Side-chain swaps in a minibinder against a bacterial HIT domain-containing protein

The target is a bacterial HIT domain-containing protein: MCYDKNNTFAKILRGDIPSNTIYEDYYTLAFKDIDPCTPFHVLIVPKGDYVSLSDFSQKASDSEILGFVRAIGNIIYQFNLAEKGYRIVANSGSDANQEVLHFHLHMLAGRKLGSMCK

The starting minibinder: SIPQQISAILIALRQIEHRLRAGGADEEMRRGIEEIKRELEEPWESGISPERLRELLAELARRARELASQ

The two are predicted to dock like this:
Amino acid sequence: MCYDKNNTFAKILRGDIPSNTIYEDYYTLAFKDIDPCTPFHVLIVPKGDYVSLSDFSQKASDSEILGFVRAIGNIIYQFNLAEKGYRIVANSGSDANQEVLHFHLHMLAGRKLGSMCK
Amino acid sequence: SIPQQISAILIALRQIEHRLRAGGADEEMRRGIEEIKRELEEPWESGISPERLRELLAELARRARELASQ
């Protein structure tokens, strides 16, 4: 699957459209989901052109991968999410209803989240 | 913490860039923003002290604020 540089997250990354950005570093951008399902609902994206987690794992450099994981940790710390807990979700493909083909994680927190699936 | 300081600076720069797009091009201001981003993203010297790093970040934050006030 080829990366489409005109996807919504690509536009956010290069500044063509605004976002409610809550974290940025060299490797990573994180911004609030516009349709949140929990009190804390943030999308975390690597800055490189990767369509999914598997694409990222296969093509990203070691420094991009390490930087992305460190950014996730920095966000957890910044927003004090470790005590009450959070859920991280990566959706890929049609069975997971991936709508934007730029690799992203949902980070969900701020209330009891219920069981996985169902 | 240092990651939070870097993040705050980059977020401020992103917000200024959106303002500039809405008000038209200012090439000098755009160059200033890109220079600050580059200084934040370049490899750091091995052994930089936390104190020296905080001083650099304070200077970059000052420059970002000055650009925002233009």

All structures and binding outcomes here are computational predictions, and none has been measured.

Q: Sort the binder variant P3R, Q4S, I11R into one of three predicted bins: stronger binder, weaker binder, or no change.

A: A much weaker binder is predicted, compared with the parent, meaning the best design so far and here the starting one. In the binder's first helix, P3 rests on target N74, Q4 on target Q78, and I11 on target T21, I22 and Y23. The variant has no reliable bound pose. Charged arginine may suit the I11 site poorly, but the three effects cannot be separated.

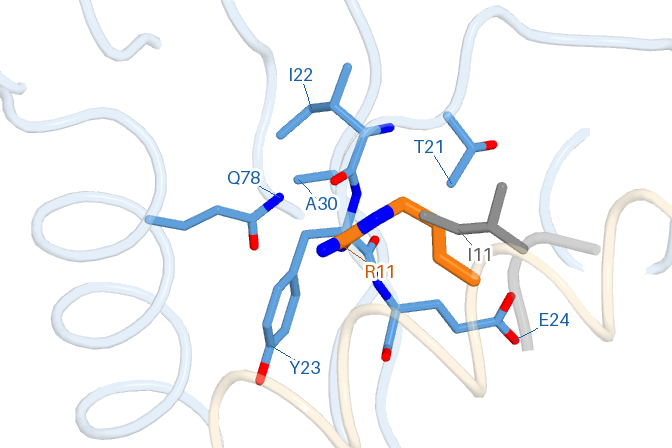
I11R is overlaid on the parent's pose, with the old side chain gray, the new one orange, and target residues including T21, I22 and Y23 blue. Dashes in these pictures mark polar contacts in a single prediction; only those that persist from model to model count as bonds in the text.

Q: True or false: I11P, E41G and R62E together would boost the binder's predicted affinity.

A: False; predicted affinity falls sharply, and the binder cannot be placed with confidence. In the parent, I11 lies against a target strand, E41 in the second helix touches target Y26, and R62 in the third has no steady partner. Proline and glycine both tend to destabilize helices, so the fold itself may suffer.

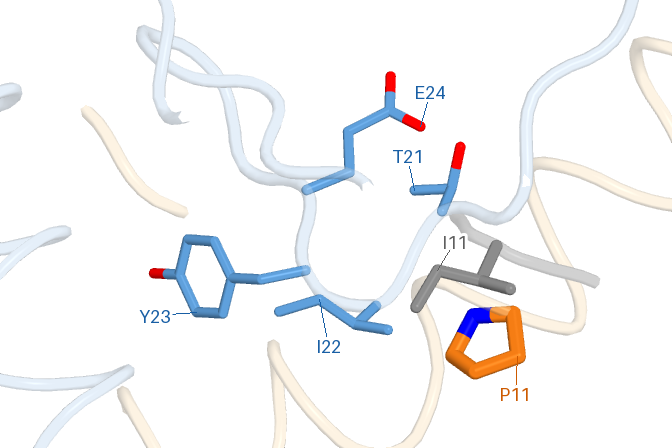
I11P is overlaid on the parent's pose beside target T21, I22, Y23 and E24.

Q: In what direction, if any, would H18L, R21N and E41W move predicted binding?

A: Far downward, with no dependable pose computed. The parent's H18 touches target G15 and P18, while its R21 hydrogen bonds to the backbone of target R14 and G15 and forms a salt bridge with target D16. Short, neutral asparagine cannot keep that bridge, though the leucine, or the bulky tryptophan near target Y26, may also contribute.

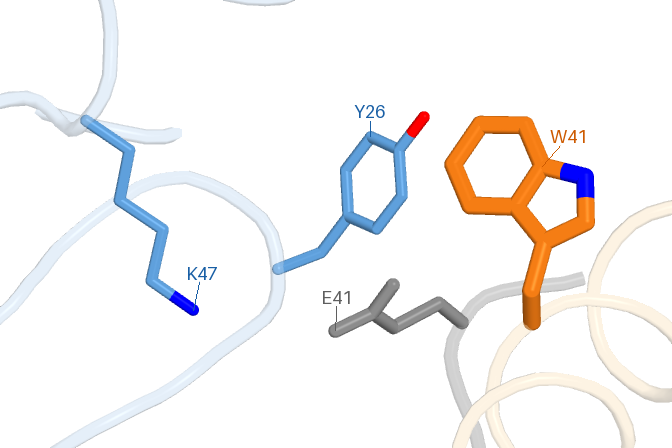
E41W is overlaid on the parent's pose near target Y26 and K47.

Q: Is predicted binding diminished in the E41N variant?

A: No, it is predicted to be about the same, and the parent stays. Glutamate rests against target Y26, whereas the shorter asparagine only grazes it. The negative charge at binder position 41 seems to add little at this stage.

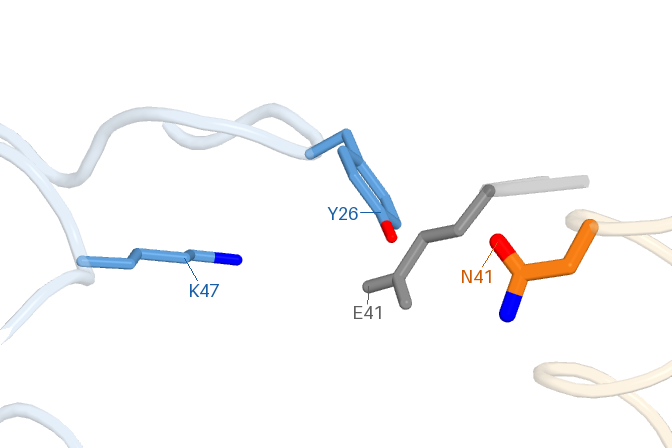
E41N is shown with target Y26 and K47.

Q: If the Q4Y, L10I, E41D variant were made, would it be expected to lose its grip?

A: Yes, its predicted grip loosens greatly. The parent's Q4 meets target Q78, its L10 lies on target E24 and D25, and its E41 meets target Y26. Isoleucine branches closer to the backbone than leucine and might fit less well, but with three swaps and no trustworthy pose, the cause remains open.

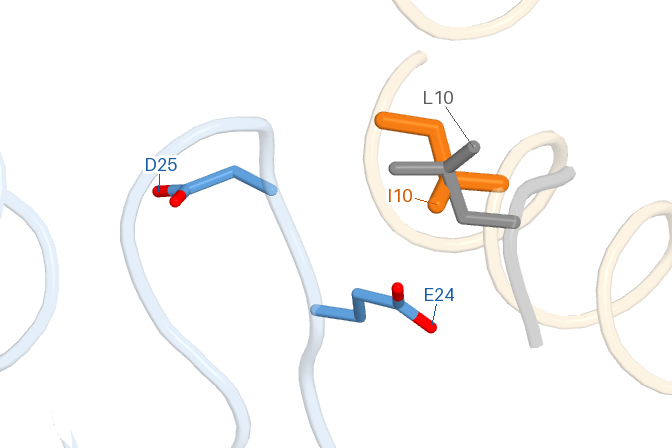
L10I is shown with target E24 and D25.

Q: Does predicted binding survive I11Q intact?

A: No, modelled binding weakens severely, and no convincing pose remains. This swap isolates binder position 11, where isoleucine covers target T21, I22 and Y23. Polar glutamine is probably a poor match for that largely hydrophobic patch, a reading consistent with the arginine and proline variants.

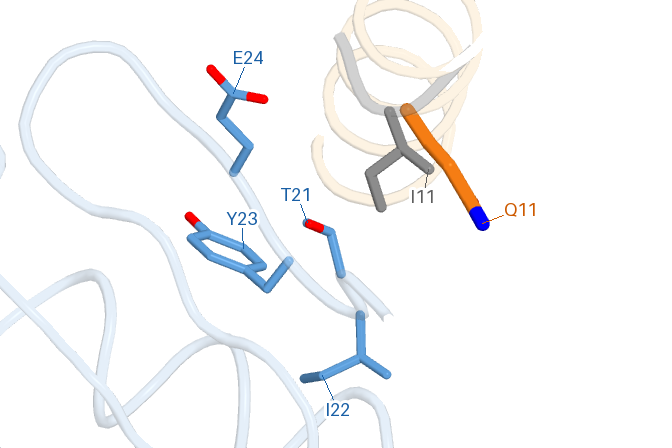
I11Q is overlaid on the parent's pose beside target T21, I22, Y23 and E24.

Q: Sort E41Y into a predicted bin: stronger binder, weaker binder, or no change.

A: A stronger binder is predicted, and this variant becomes the parent. Both glutamate and tyrosine lie against target Y26, so the partner is unchanged. An aromatic ring plausibly offers it a broader packing surface than glutamate or asparagine does.

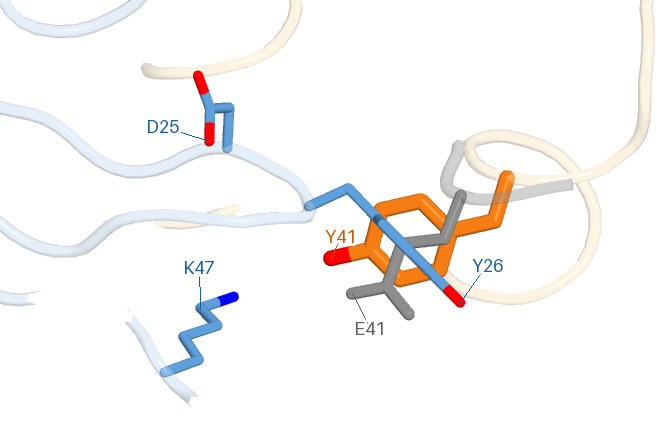
E41Y is shown with target D25, Y26 and K47.

Q: True or false: P3E would raise the binder's computed affinity.

A: False; computed affinity goes down. Glutamate touches target N74 just as proline does, and binder H18 even gains a contact with target I17, so the contacts do not explain the drop. Proline's rigidity may help shape the start of the first helix.

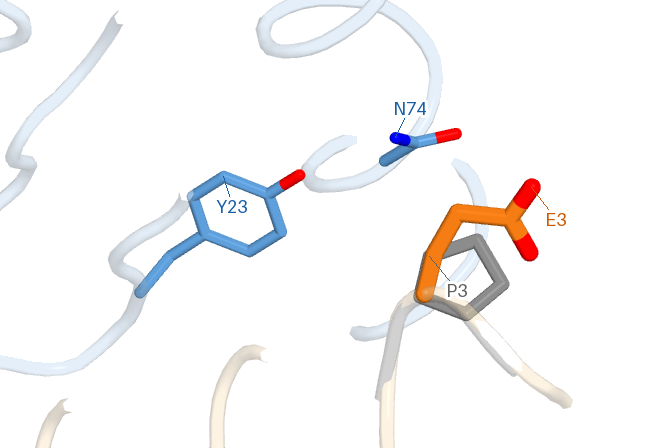
P3E is shown with target Y23 and N74.

Q: Which way, if any, would L10F, G32R and E45R move predicted binding?

A: Predicted binding moves upward, and all three swaps enter the parent. Binder F10 keeps leucine's contacts with target E24 and D25 and also reaches target Y26. Elsewhere, binder E42 gains a hydrogen bond to target Y27, while binder I11 loses target I22. Positions 32 and 45 have no steady target contact before or after, so the ring's reach is an appealing explanation, though it is never tested alone.

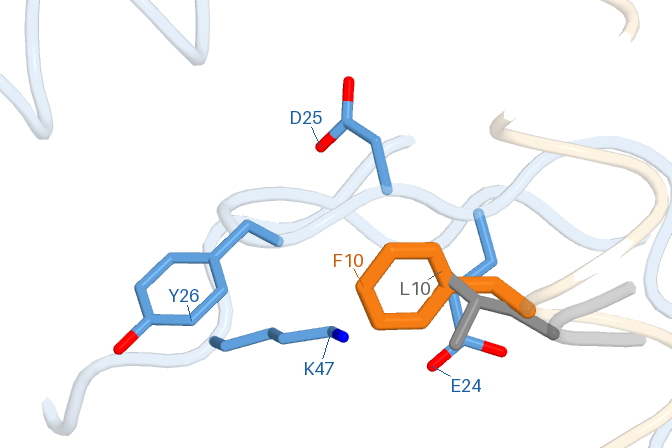
L10F is shown with target E24, D25, Y26 and K47.

Q: Is modelled binding diminished in the F10W, R21E, E42I variant?

A: Yes, it is predicted to diminish. Tryptophan keeps the same partners as phenylalanine. However, R21E trades a salt bridge and backbone hydrogen bonds for a negative charge beside the negative target D16, and E42I gives up the hydrogen bond to target Y27. These polar changes could account for the decline, although no swap is isolated.

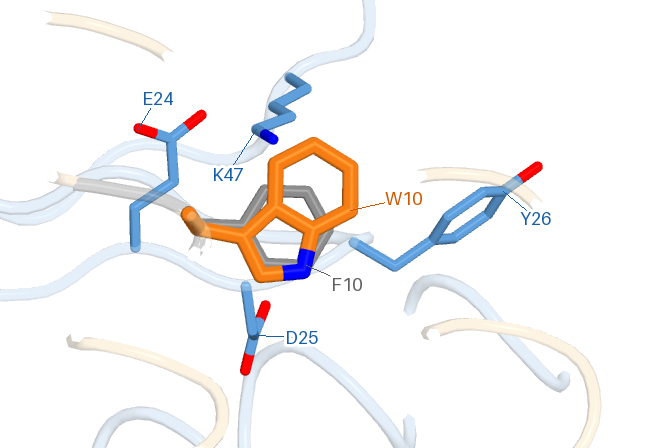
F10W is shown with target E24, D25, Y26 and K47.

Q: If the G24A variant were made, would its predicted grip loosen?

A: No, its predicted grip tightens, and G24A is carried forward. Neither residue makes steady contact with the target, but alanine may stabilize the second helix and shift how the binder sits. Binder K37 now meets target Y26, and Y41 gains a backbone hydrogen bond with target Y27. The gain comes despite binder H18 easing off target G15, binder R21 losing its hydrogen bonds to the target backbone, and binder R14 nearing the like-charged target K47.

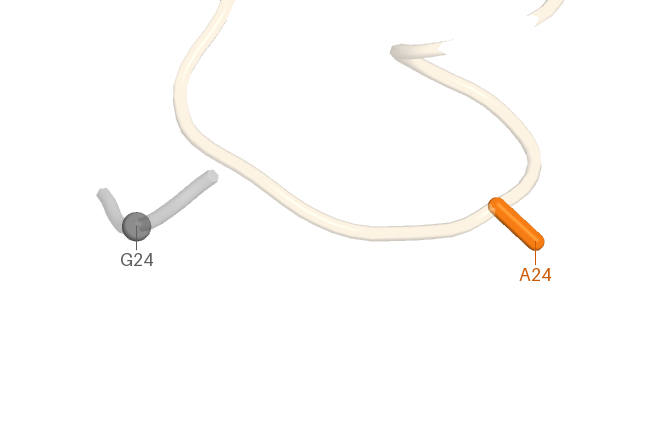
G24A is shown with the old binder overlaid on the new pose and no target residue close enough to draw.

Q: Does computed binding survive R14L, H18F and K37E intact?

A: No, computed binding weakens greatly, leaving the pose uncertain. The parent's R14 hydrogen bonds to the backbone of target I12 and L13, forms a salt bridge with target E24 and leans on target L29. Leucine can supply none of those polar links. That loss is a likely cause, but the swaps facing target G15 and Y26 may share the blame.

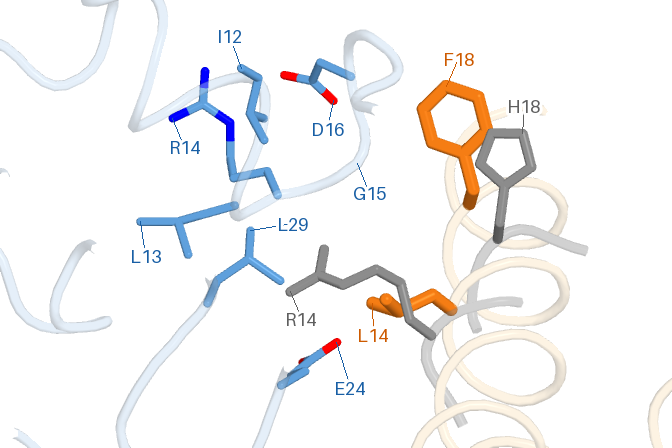
R14L and H18F are overlaid on the parent's pose near target I12, L13, G15, E24 and L29.

Q: Which predicted bin takes E42H: stronger binder, weaker binder, or no change?

A: A weaker binder is predicted. In the current parent, loop residue E42 hydrogen bonds to target S63, whereas histidine finds no steady partner. Binder K37 also loses target Y26, and target Y27 loses both its backbone hydrogen bond with binder Y41 and its packing with binder W44. The glutamate appears to help hold this whole stretch in place.

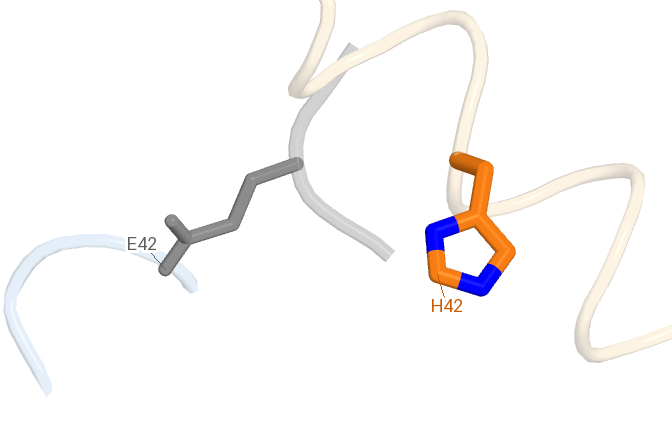
E42H is shown with the old binder overlaid on the new pose and no target residue near enough to draw.

Q: True or false: P3G, I16Y and K37R would boost predicted affinity.

A: False; predicted affinity goes down. Binder G3 only brushes target Y23 and N74, and R37 only brushes target Y26, where the parent packs against N74 and Y26. Position 16 has no steady contact either way. Binder S1 picks up target Y77, but Y41 loses its backbone hydrogen bond with target Y27. Looser packing by both helices may be responsible.

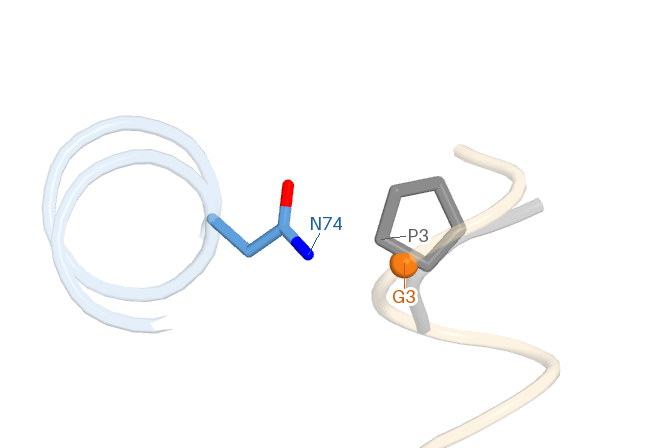
P3G is shown with target N74.

Q: In what direction, if any, would P3A, Y41E and P43R move modelled binding?

A: Modelled binding moves downward. Binder A3 still touches target N74, E41 still lies on target Y26 and Y27 with a hydrogen bond to the latter, and position 43 remains without a partner. However, binder E42 loses target S63, and binder W44 loses target Y27 and L66. Removing the tyrosine undoes an earlier gain, and replacing P43 may loosen the loop.

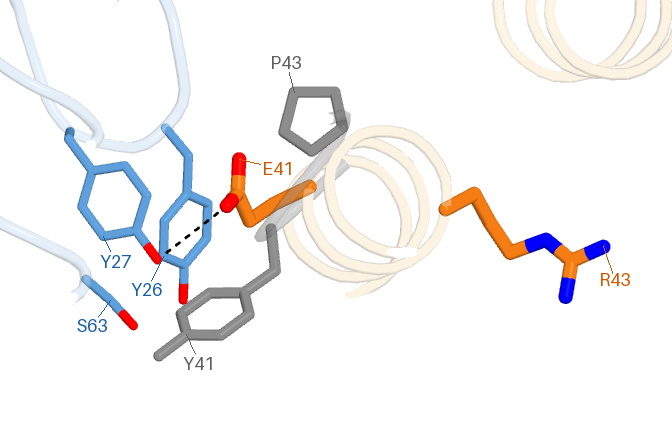
Y41E and P43R are shown with target Y26, Y27 and S63.

Q: Is predicted binding diminished in the F10E variant?

A: Yes, the predicted loss is large, and no credible pose emerges. Phenylalanine spans target E24, D25 and Y26. Glutamate removes the ring and would put a negative charge beside two acidic residues, probably adding repulsion to lost packing.

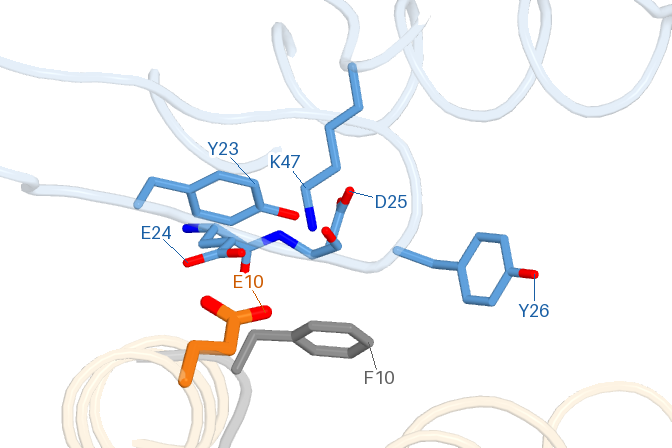
F10E is overlaid on the parent's pose near target E24, D25 and Y26.

Q: Would the F10Y variant be expected to lose grip on the target?

A: Yes, its predicted grip loosens. Tyrosine still covers target E24, D25 and Y26, while binder I11 gains target I22 and Y23 and binder H18 gains target P18. Yet binder K37 leaves target Y26, and binder Y41 and E42 lose their hydrogen bonds with target Y27 and S63. Accommodating the added hydroxyl may tilt the binder away from those partners.

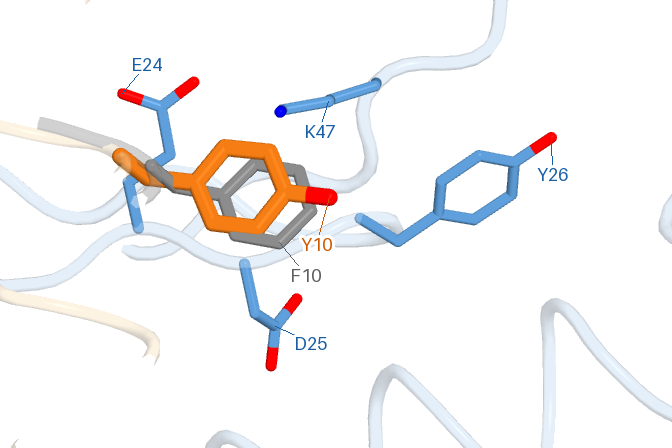
F10Y is shown with target E24, D25, Y26 and K47.

Q: Does predicted binding survive S7K, R14K and K37V intact?

A: No, it is predicted to weaken sharply, with no settled pose. The parent's small S7 sits against target Y23 and hydrogen bonds to the backbone of target E24, where lysine may be too long. R14K keeps the charge but loses arginine's branched array of hydrogen bond donors, and K37V shortens the reach toward target Y26. Any of these could matter.

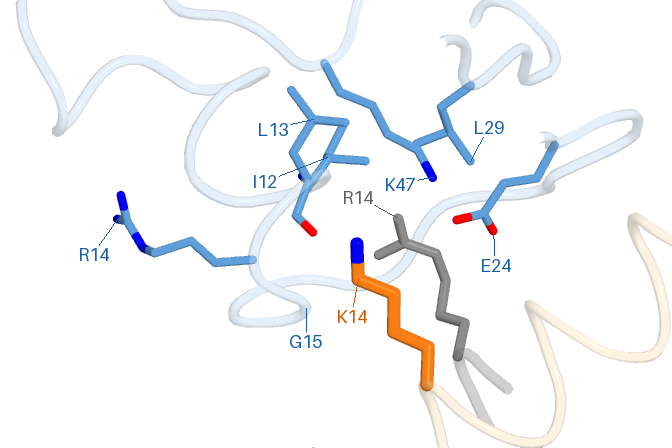
R14K is overlaid on the parent's pose near target I12, L13, E24 and L29.

Q: Sort P3T into a predicted bin: stronger binder, weaker binder, or no change.

A: A weaker binder is predicted. Threonine keeps proline's contact with target N74, so the contacts offer no explanation. As with P3E, proline's constraint on the backbone may be what is missed.

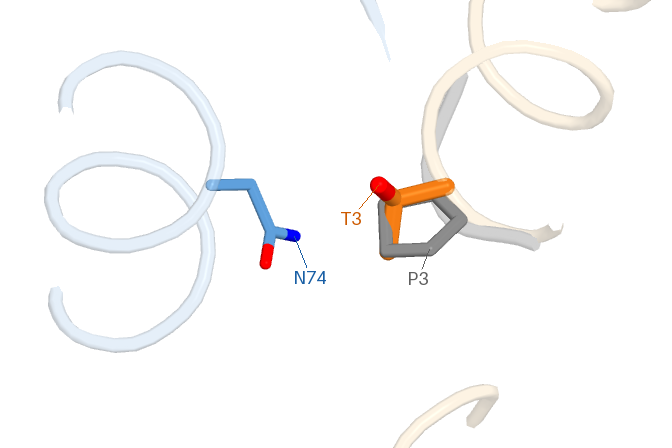
P3T is shown with target N74.

The best design overall carries L10F, G24A, G32R, E41Y and E45R. It has a confidently modelled interface and is predicted to bind far better than the start.

Its sequence: SIPQQISAIFIALRQIEHRLRAGAADEEMRRRIEEIKRELYEPWRSGISPERLRELLAELARRARELASQ

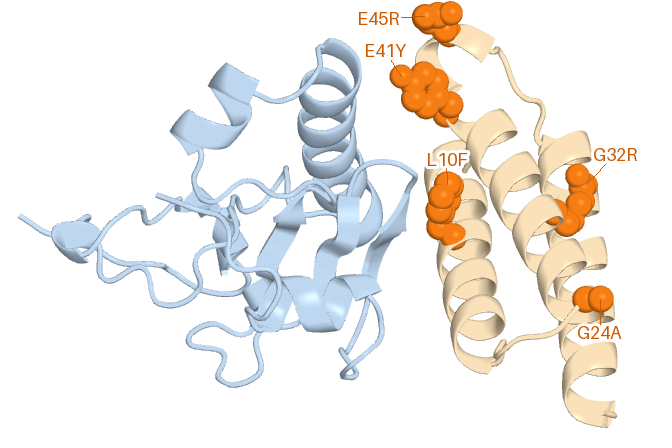
The final complex shows the target in pale blue, the binder in pale orange, and side chains that differ from the start as orange spheres.

On the binder's first helix, the predictions favor proline at 3 against target N74, phenylalanine at 10 across target E24, D25 and Y26, and hydrophobic isoleucine at 11 against target T21. They also support keeping glutamine at 4 by target Q78, a small serine at 7 by target Y23, and arginine at 14 to link target E24 with the backbone of target I12 and L13, though these three are changed only alongside other swaps.

Further along the binder, the predictions favor helix-friendly alanine at 24, aromatic tyrosine at 41 on target Y26 and Y27, and glutamate at 42 bonding to target S63. Binder K37 adds packing on target Y26, and binder W44, never swapped, nestles against target Y27, L66, G67 and R70. The predictions argue against an acid or an added hydroxyl at 10, a polar residue at 11, histidine at 42, and giving up the proline at 3.